# An arginine beside a helix: designing a minibinder for a YCII-related protein

An arginine projects from a helix of our target, a bacterial YCII-related domain-containing protein. Around it lie prolines, small hydrophobic residues, a phenylalanine, two glutamates and, on a loop, a second arginine. We will follow a helical minibinder of 82 residues at this site. All structures and binding outcomes here were computed, and none was tested at the bench.

The target sequence: MKHFLVEITYTRPFEEIAPIVPQHRAFLQEGYDRGWLLMSGPMNPRIGGIVIARAEREELLRNYFSRDPYALHHMASYRFLEFDPVKYQPFLDEWITKE

The starting binder: MSPAETIALLEELIELVETRGDFKDPDDEEVLVGIIRYAIKKVEAGDDPGLAQAIRDIANFHENDSKEPNLEISGVIERLAS

This is the structural model for those sequences.
């Protein structure tokens, strides 16, 4: 199991993004329901968003995010930053270590 | 309504959302204001189908993402949709 910070960067003005936000949230909810996503939210200032995710391989996560409404509408770019969560709050242990 | 009257009503709606809105998510105010600004762009472009869709998106967002829909906000949305 690998862990990622997914950096989402808007490539269009936010007023063009705003109407798509509900569909993007529904898309992320699928990932939450499957246990792939821990947390997510917009950046401050709002130039995009961050998602903390887990997957067996980066390719699986890239395939999932290729179906993001933002990706389908060509409104964002994505970086997948793999990291090792060597230190974290104890209440996150199940999500971090789950197989 | 004329384009100018529609824009004035959309601007009033922004003020109401910013002063009277009560949302489930801290992010929701900014998203809804963004959709309203998108609607203003549609009026400015003369894109009537795009404006109609933006008004539906505003209504759906307010209904689905407010803790309780505000009657003043709902009233302005209904005037925009008529």
């Amino acid at each position: 199991m690998k862990h990622f910070l997914v950096e989402i960067t808007y490539t269009r003005p936010f007023e063009e993004i705003a109407p798509i936000v509900p569909q993007h949230r529904a898309f992320l909810q699928e990932g939450y329901d499957r246990g792939w996503l821990l947390m997510s939210g917009p950046m401050n200032p709002r130039i995009g968003g961050i998602v903390i995710a887990r997957a067996e391989r980066e390719e699986l996560l890239r395939n999932y995010f290729s179906r993001d409404p933002y990706a389908l509408h060509h409104m964002a770019s994505y970086r997948f930053l793999e990291f090792d969560p060597v230190k974290y709050q104890p209440f996150l242990d199940e999500w971090i270590t789950k197989e | 309504m004329s384009p100018a009257e529609t824009i004035a009503l959309l601007e009033e709606l922004i003020e109401l959302v910013e002063t009277r809105g009560d949302f489930k998510d801290p992010d929701d105010e900014e998203v809804l204001v963004g959709i309203i600004r998108y609607a203003i762009k549609k009026v400015e472009a003369g894109d009537d189908p795009g404006l109609a869709q933006a008004i539906r998106d505003i209504a759906n967002f307010h209904e689905n993402d407010s803790k309780e829909p505000n009657l003043e906000i709902s009233g302005v949305i209904e005037r925009l949709a008529s």

In the starting model, the binder's second helix did most of the touching. Its D27, D28 and E30 formed salt bridges with the target's arginines, R25 and R46, while its V31, I35 and Y38 lay along the target's helical surface. From the third helix, binder F61 met target P22, and binder D65 paired with target R25.

A script chose the substitutions, always in the binder. Each trial was compared with the parent sequence, meaning the best design up to that point.

## 1. D27Y

As for D27Y, the binder ended up with far worse predicted binding. The aspartate, in the second helix, had bridged target R25 and R46. Tyrosine found other things to do, hydrogen bonding to target Y10 and resting against F14, P42 and R46. But it carried no charge, and the new contacts apparently could not replace the salt bridges. The parent sequence stood.

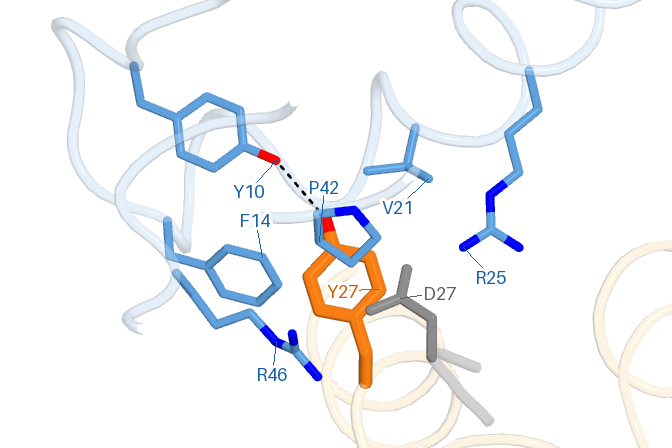
D27Y near target Y10, F14, R25, P42 and R46, with the old side chain in gray, the new one in orange and target residues in blue. Dashes in these pictures mark polar contacts in a single prediction; some don't hold up in repeat predictions, and the text doesn't count them.

## 2. Y38V

Y38V likely disfavored complex formation, and strongly, according to the prediction. Farther along the second helix, the tyrosine had covered target E15 and P19. With valine, the binder could not be placed reliably at all. A short side chain that branches close to the backbone may have lacked the reach, and valine is also a mediocre helix former. It was discarded.

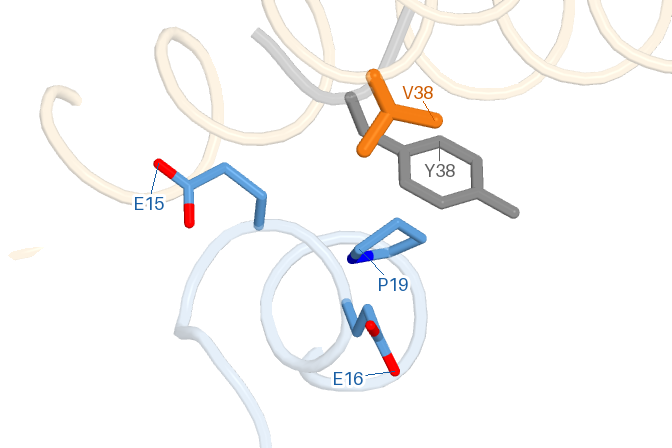
Y38V with target E15, E16 and P19.

## 3. D27A and Y38F

The next trial paired D27A with Y38F. Predicted verdict: a large loss. Alanine gave up both salt bridges, leaving a backbone hydrogen bond to target R46. Phenylalanine, a tyrosine without its hydroxyl, stayed on target P19 but lost E15. The missing charge was the natural suspect, although the two effects could not be separated. Neither substitution was kept.

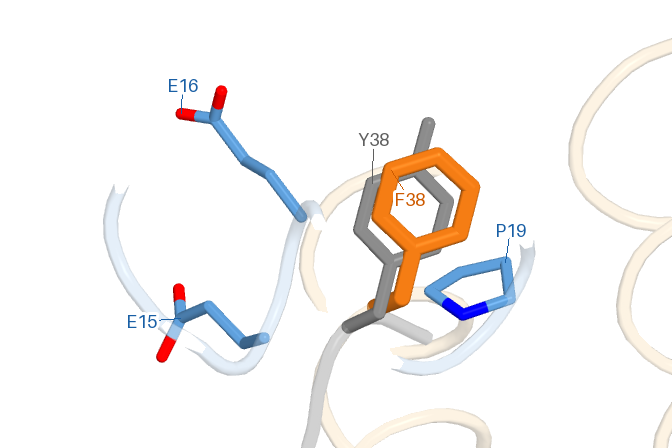
Y38F beside target E15, E16 and P19.

## 4. D57S

If the binder took on D57S, the prediction went, its complex would form about as readily. This aspartate in the third helix had only grazed target P19, and serine made no lasting contact. With no salt bridge at stake, there was probably little to lose. The parent sequence remained.

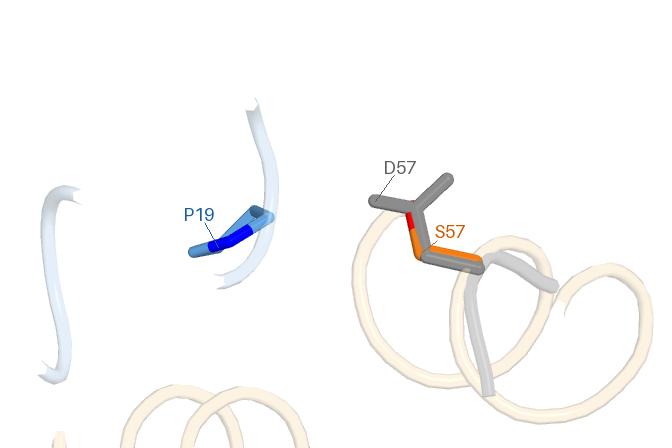
D57S and target P19.

## 5. E30L and V31N

As for E30L with V31N, modeled binding ended up far worse. In the second helix, E30 had leaned on target F14 and paired with R46, while V31 had touched target V21. The variant gave no trustworthy arrangement to inspect. Leucine removed a charge, and asparagine put a polar amide at a hydrophobic contact, so either could have done the damage. Both were dropped.

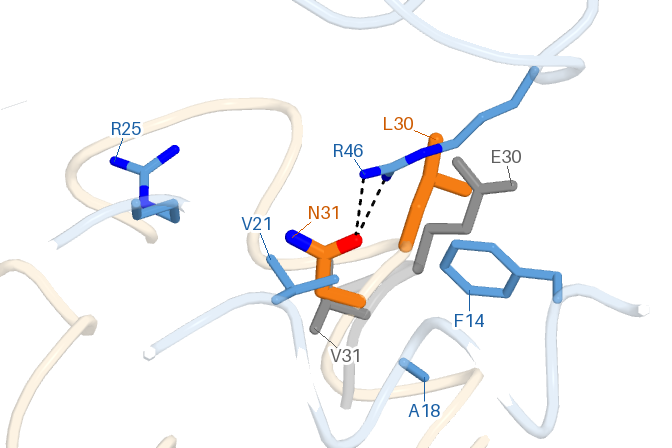
E30L and V31N among target F14, A18, V21, R25 and R46.

## 6. D27Q

D27Q was predicted to disfavor complex formation heavily. Glutamine lay against target P42 without either of the aspartate's salt bridges, and farther away, binder Y38 lost touch with target E15. An amide can hydrogen bond to arginine but cannot balance its charge, so polarity alone seemed insufficient here. The aspartate stayed.

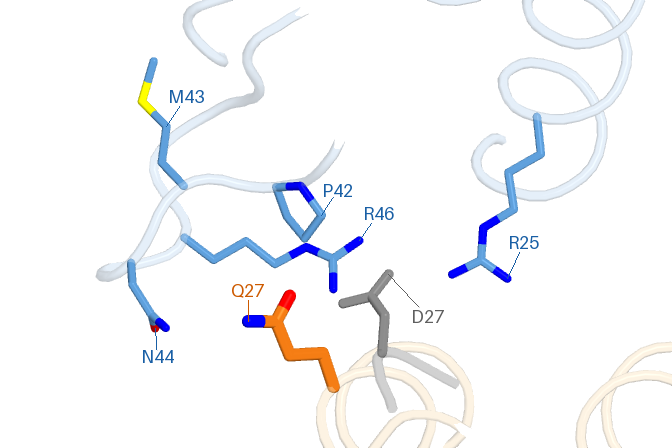
D27Q with target R25, P42, M43, N44 and R46.

## 7. D25R

Then came D25R. Predicted verdict: a gain. Keep the chains apart here, because binder position 25, in the loop before the second helix, faced the target's own R25. The aspartate had just brushed that residue, whereas the new arginine lay against it, one positive charge beside another. Binder D27 also picked up a contact with target P42.

Arginines can stack their flat ends, and the loop may have settled differently, but the contacts did not really explain why this beat an acid. The D25R variant became the parent sequence.

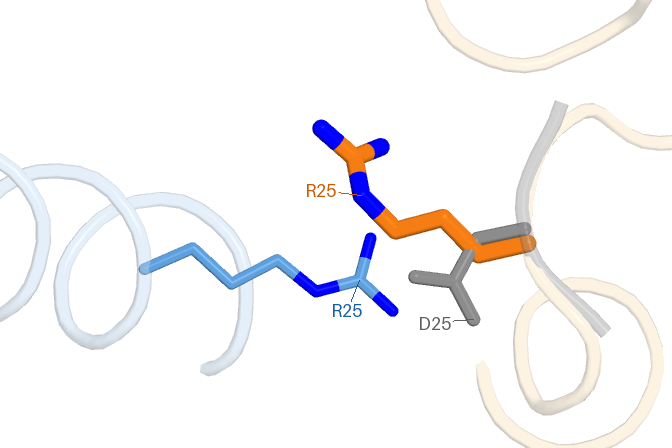
Binder substitution D25R beside the target's R25.

## 8. G34H and F61Q

If G34H and F61Q were made together, the complex was expected to form far less readily. G34, in the second helix, had sat just within reach of target F14, E15 and A18, and F61 had rested on target P22. No dependable complex emerged for the variant. Histidine may have crowded a close approach between helices, or glutamine may have been a poor replacement for an aromatic ring against proline. Neither was carried forward.

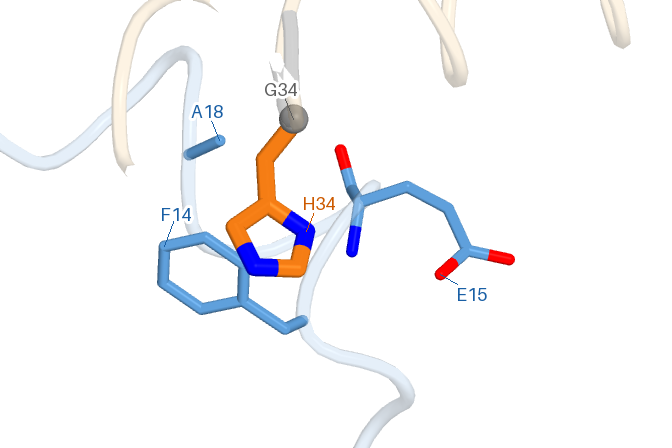
G34H with target F14, E15 and A18, the variant overlaid on the earlier design's pose.

## 9. D27W and Y38N

As for D27W with Y38N, the binder ended up far worse off in the prediction. Tryptophan spread over target F14, V21, P42 and R46, but the salt bridges at position 27 vanished, and binder E30 no longer nestled against R46. Asparagine still touched target E15 and P19, as tyrosine had. The result fitted a need for charge at 27, though asparagine could have shared the blame. The parent sequence was unchanged.

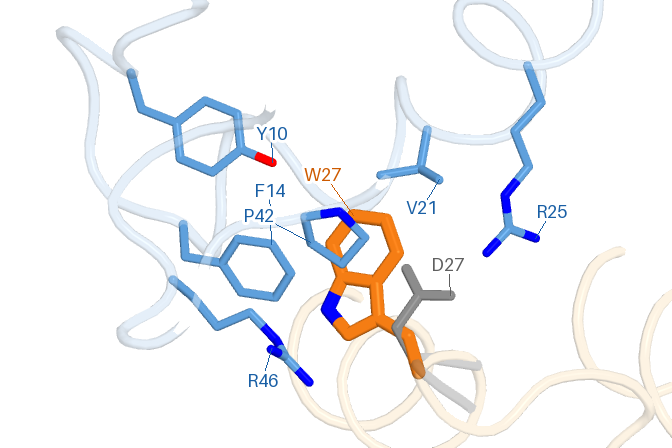
D27W among target Y10, F14, V21, R25, P42 and R46.

## 10. G34R and K41R

G34R with K41R likely disfavored complex formation, by a wide computed margin. The glycine had skimmed target F14, E15 and A18, and K41, later in the same helix, had lain against E15. The variant's position on the target was too uncertain to read. Lysine to arginine is a conservative step, while glycine to arginine adds a great deal of bulk, so crowding at 34 seemed the likelier cause. The pair was set aside.

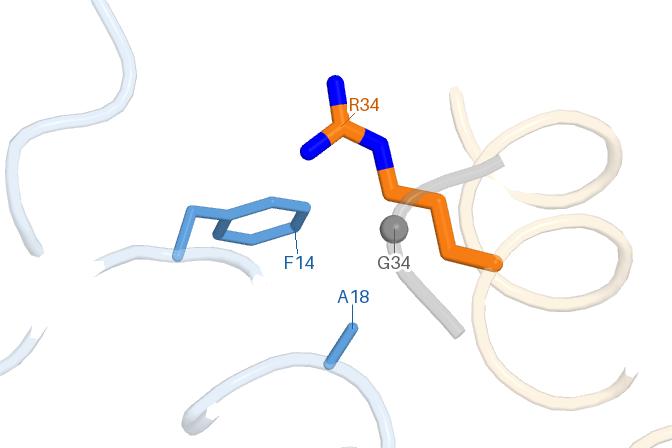
G34R next to target F14 and A18.

## 11. E30I and D65G

This trial combined E30I and D65G. Predicted verdict: a large loss. Isoleucine kept the glutamate's contact with target F14 but lost R46. Glycine at 65 lost the salt bridge to target R25 and may also have loosened the third helix. Each target arginine was thus deprived of an acidic partner, and we cannot say which mattered more. Both acids were retained.

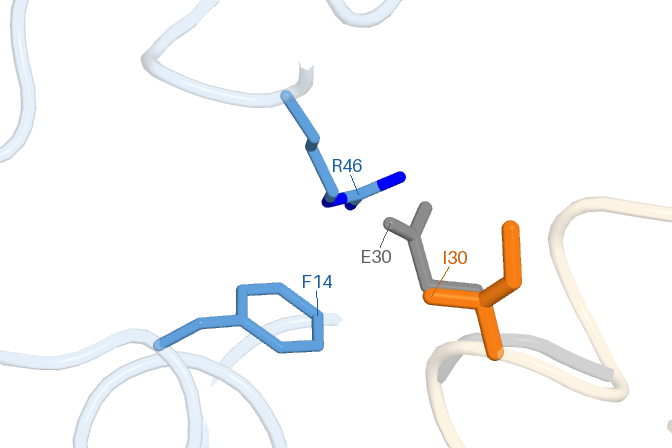
E30I with target F14 and R46.

## 12. E68K

If the binder underwent E68K, its modeled complex would form about as readily as before. Neither glutamate nor lysine at this loop position held any consistent contact with the target, which probably explains why even a charge reversal made little difference. It was not adopted.

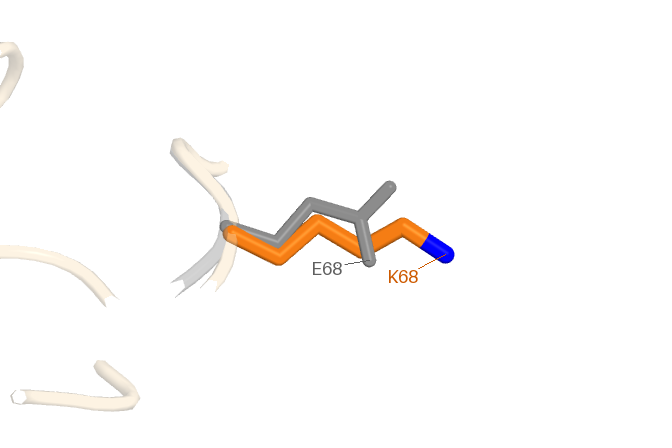
E68K, with no target residue close enough to be drawn.

## 13. V31W

As for V31W, predicted binding ended up far worse. The valine had fitted against target A18 and V21, and with tryptophan no convincing pose was found. Both side chains are hydrophobic, so size was the likely problem: a double ring could have pushed the helices apart. Valine stayed.

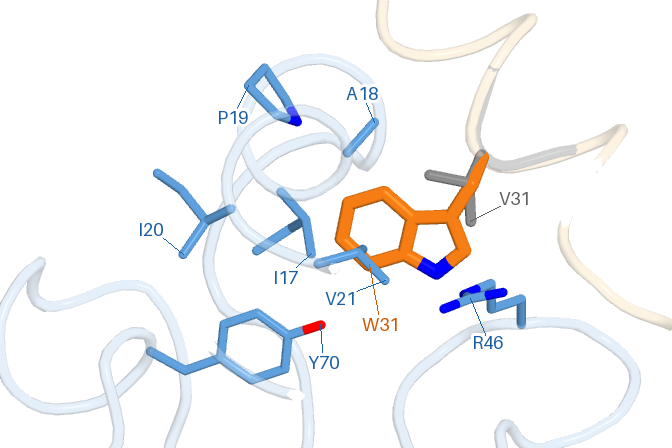
V31W near target A18, P19, V21 and R46, the variant overlaid on the earlier design's pose.

## 14. K41R and P49A

K41R with P49A likely favored complex formation, the prediction indicated. Arginine kept the lysine's contact with target E15 and added a salt bridge, which its long reach and forked, charged tip suit well. Position 49, in the third helix, stayed clear of the target as either residue, though alanine may have steadied that helix.

The salt bridge was an attractive explanation, but neither substitution was tried alone. The result did strengthen the suspicion against G34R in trial 10. Both substitutions joined D25R in the parent sequence.

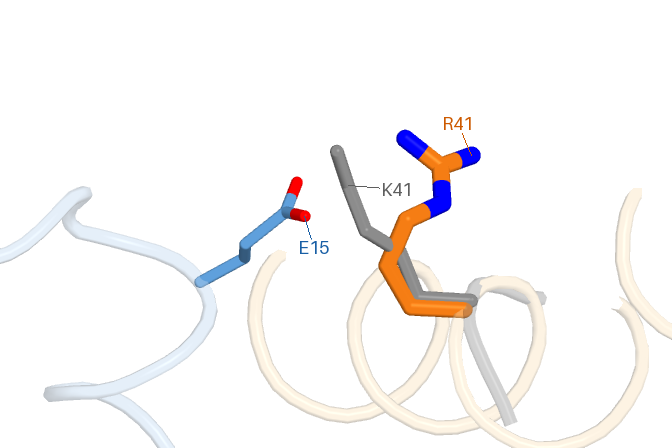
K41R and target E15.

## 15. D27E

Next was D27E. Predicted verdict: a loss, though milder than in the other trials at this position. Glutamate preserved the salt bridge to target R25 and the contact with P42, but lost the bridge to R46. Binder E30 also stopped resting against R46. One extra methylene apparently put the charge where it could serve only one arginine. Aspartate was kept.

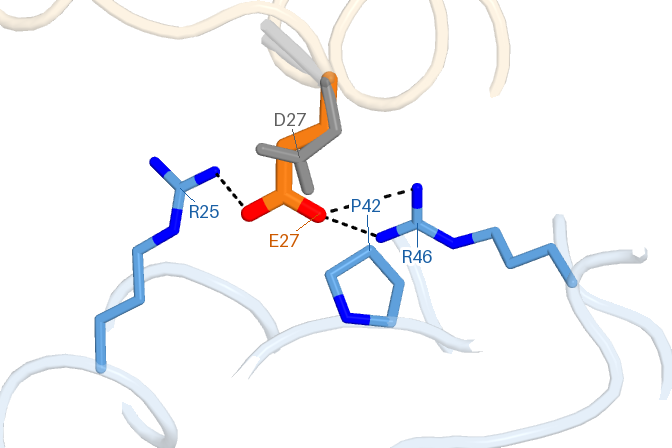
D27E with target R25, P42 and R46.

## 16. Y38L

If Y38L was made, the complex was predicted to form about as readily. In this parent sequence, tyrosine touched target E15, E16 and P19, and leucine held on to E15 and P19. So neither the ring nor its hydroxyl appeared essential. Leucine reaches farther than valine and suits a helix better, which may explain their different fates. The parent sequence stayed as it was.

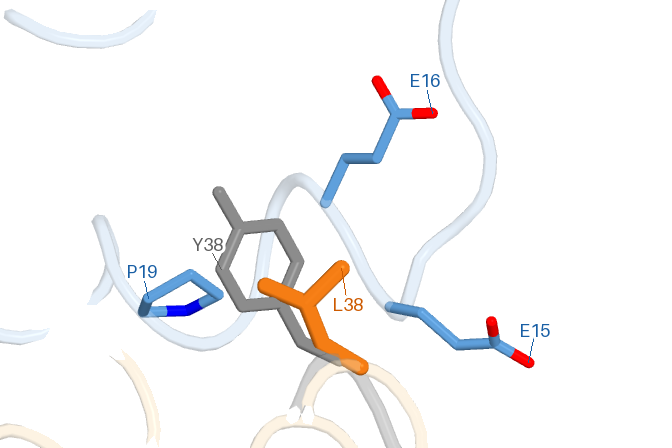
Y38L alongside target E15, E16 and P19.

## What this target wants

The best design carried D25R, K41R and P49A. Its modeled interface was confident, and its predicted binding was far better than that of the starting binder.

The final sequence: MSPAETIALLEELIELVETRGDFKRPDDEEVLVGIIRYAIRKVEAGDDAGLAQAIRDIANFHENDSKEPNLEISGVIERLAS

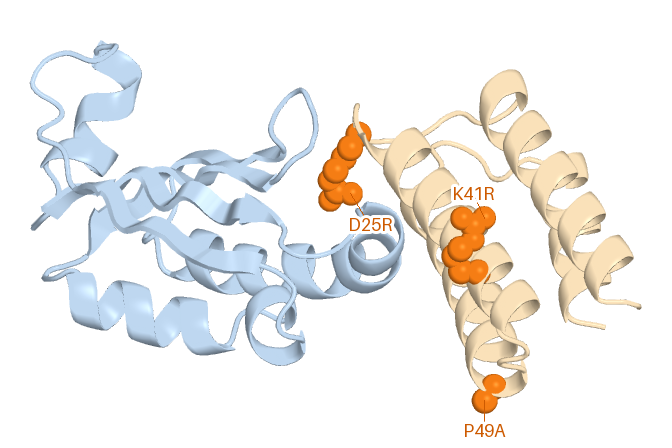
The whole final complex, with the target in pale blue, the binder in pale orange and side chains that differ from the start as orange spheres.

Above all, the predictions favored acids facing target R25 and R46. The clearest case was binder D27, which reached both. Neutral replacements fared badly, even with new contacts, and glutamate fell short too. Binder E30 served R46, while D28 and D65 served R25, although none of these was changed alone.

Along the target's helical surface, the predictions favored a close hydrophobic fit: a compact V31 against target A18 and V21, and tyrosine or leucine at binder position 38 over target E15 and P19. Binder I35 and F61 completed that surface in the model, with their individual contributions untested. At the edges, they favored arginine at binder position 25, for unclear reasons, and arginine at 41 facing target E15, in company with A49.

The things to avoid, on these predictions, were removing the acids that paired with the target's arginines, putting a bulky ring at binder position 31, shrinking 38 to valine and, more tentatively, placing a large side chain where G34 let the helices approach.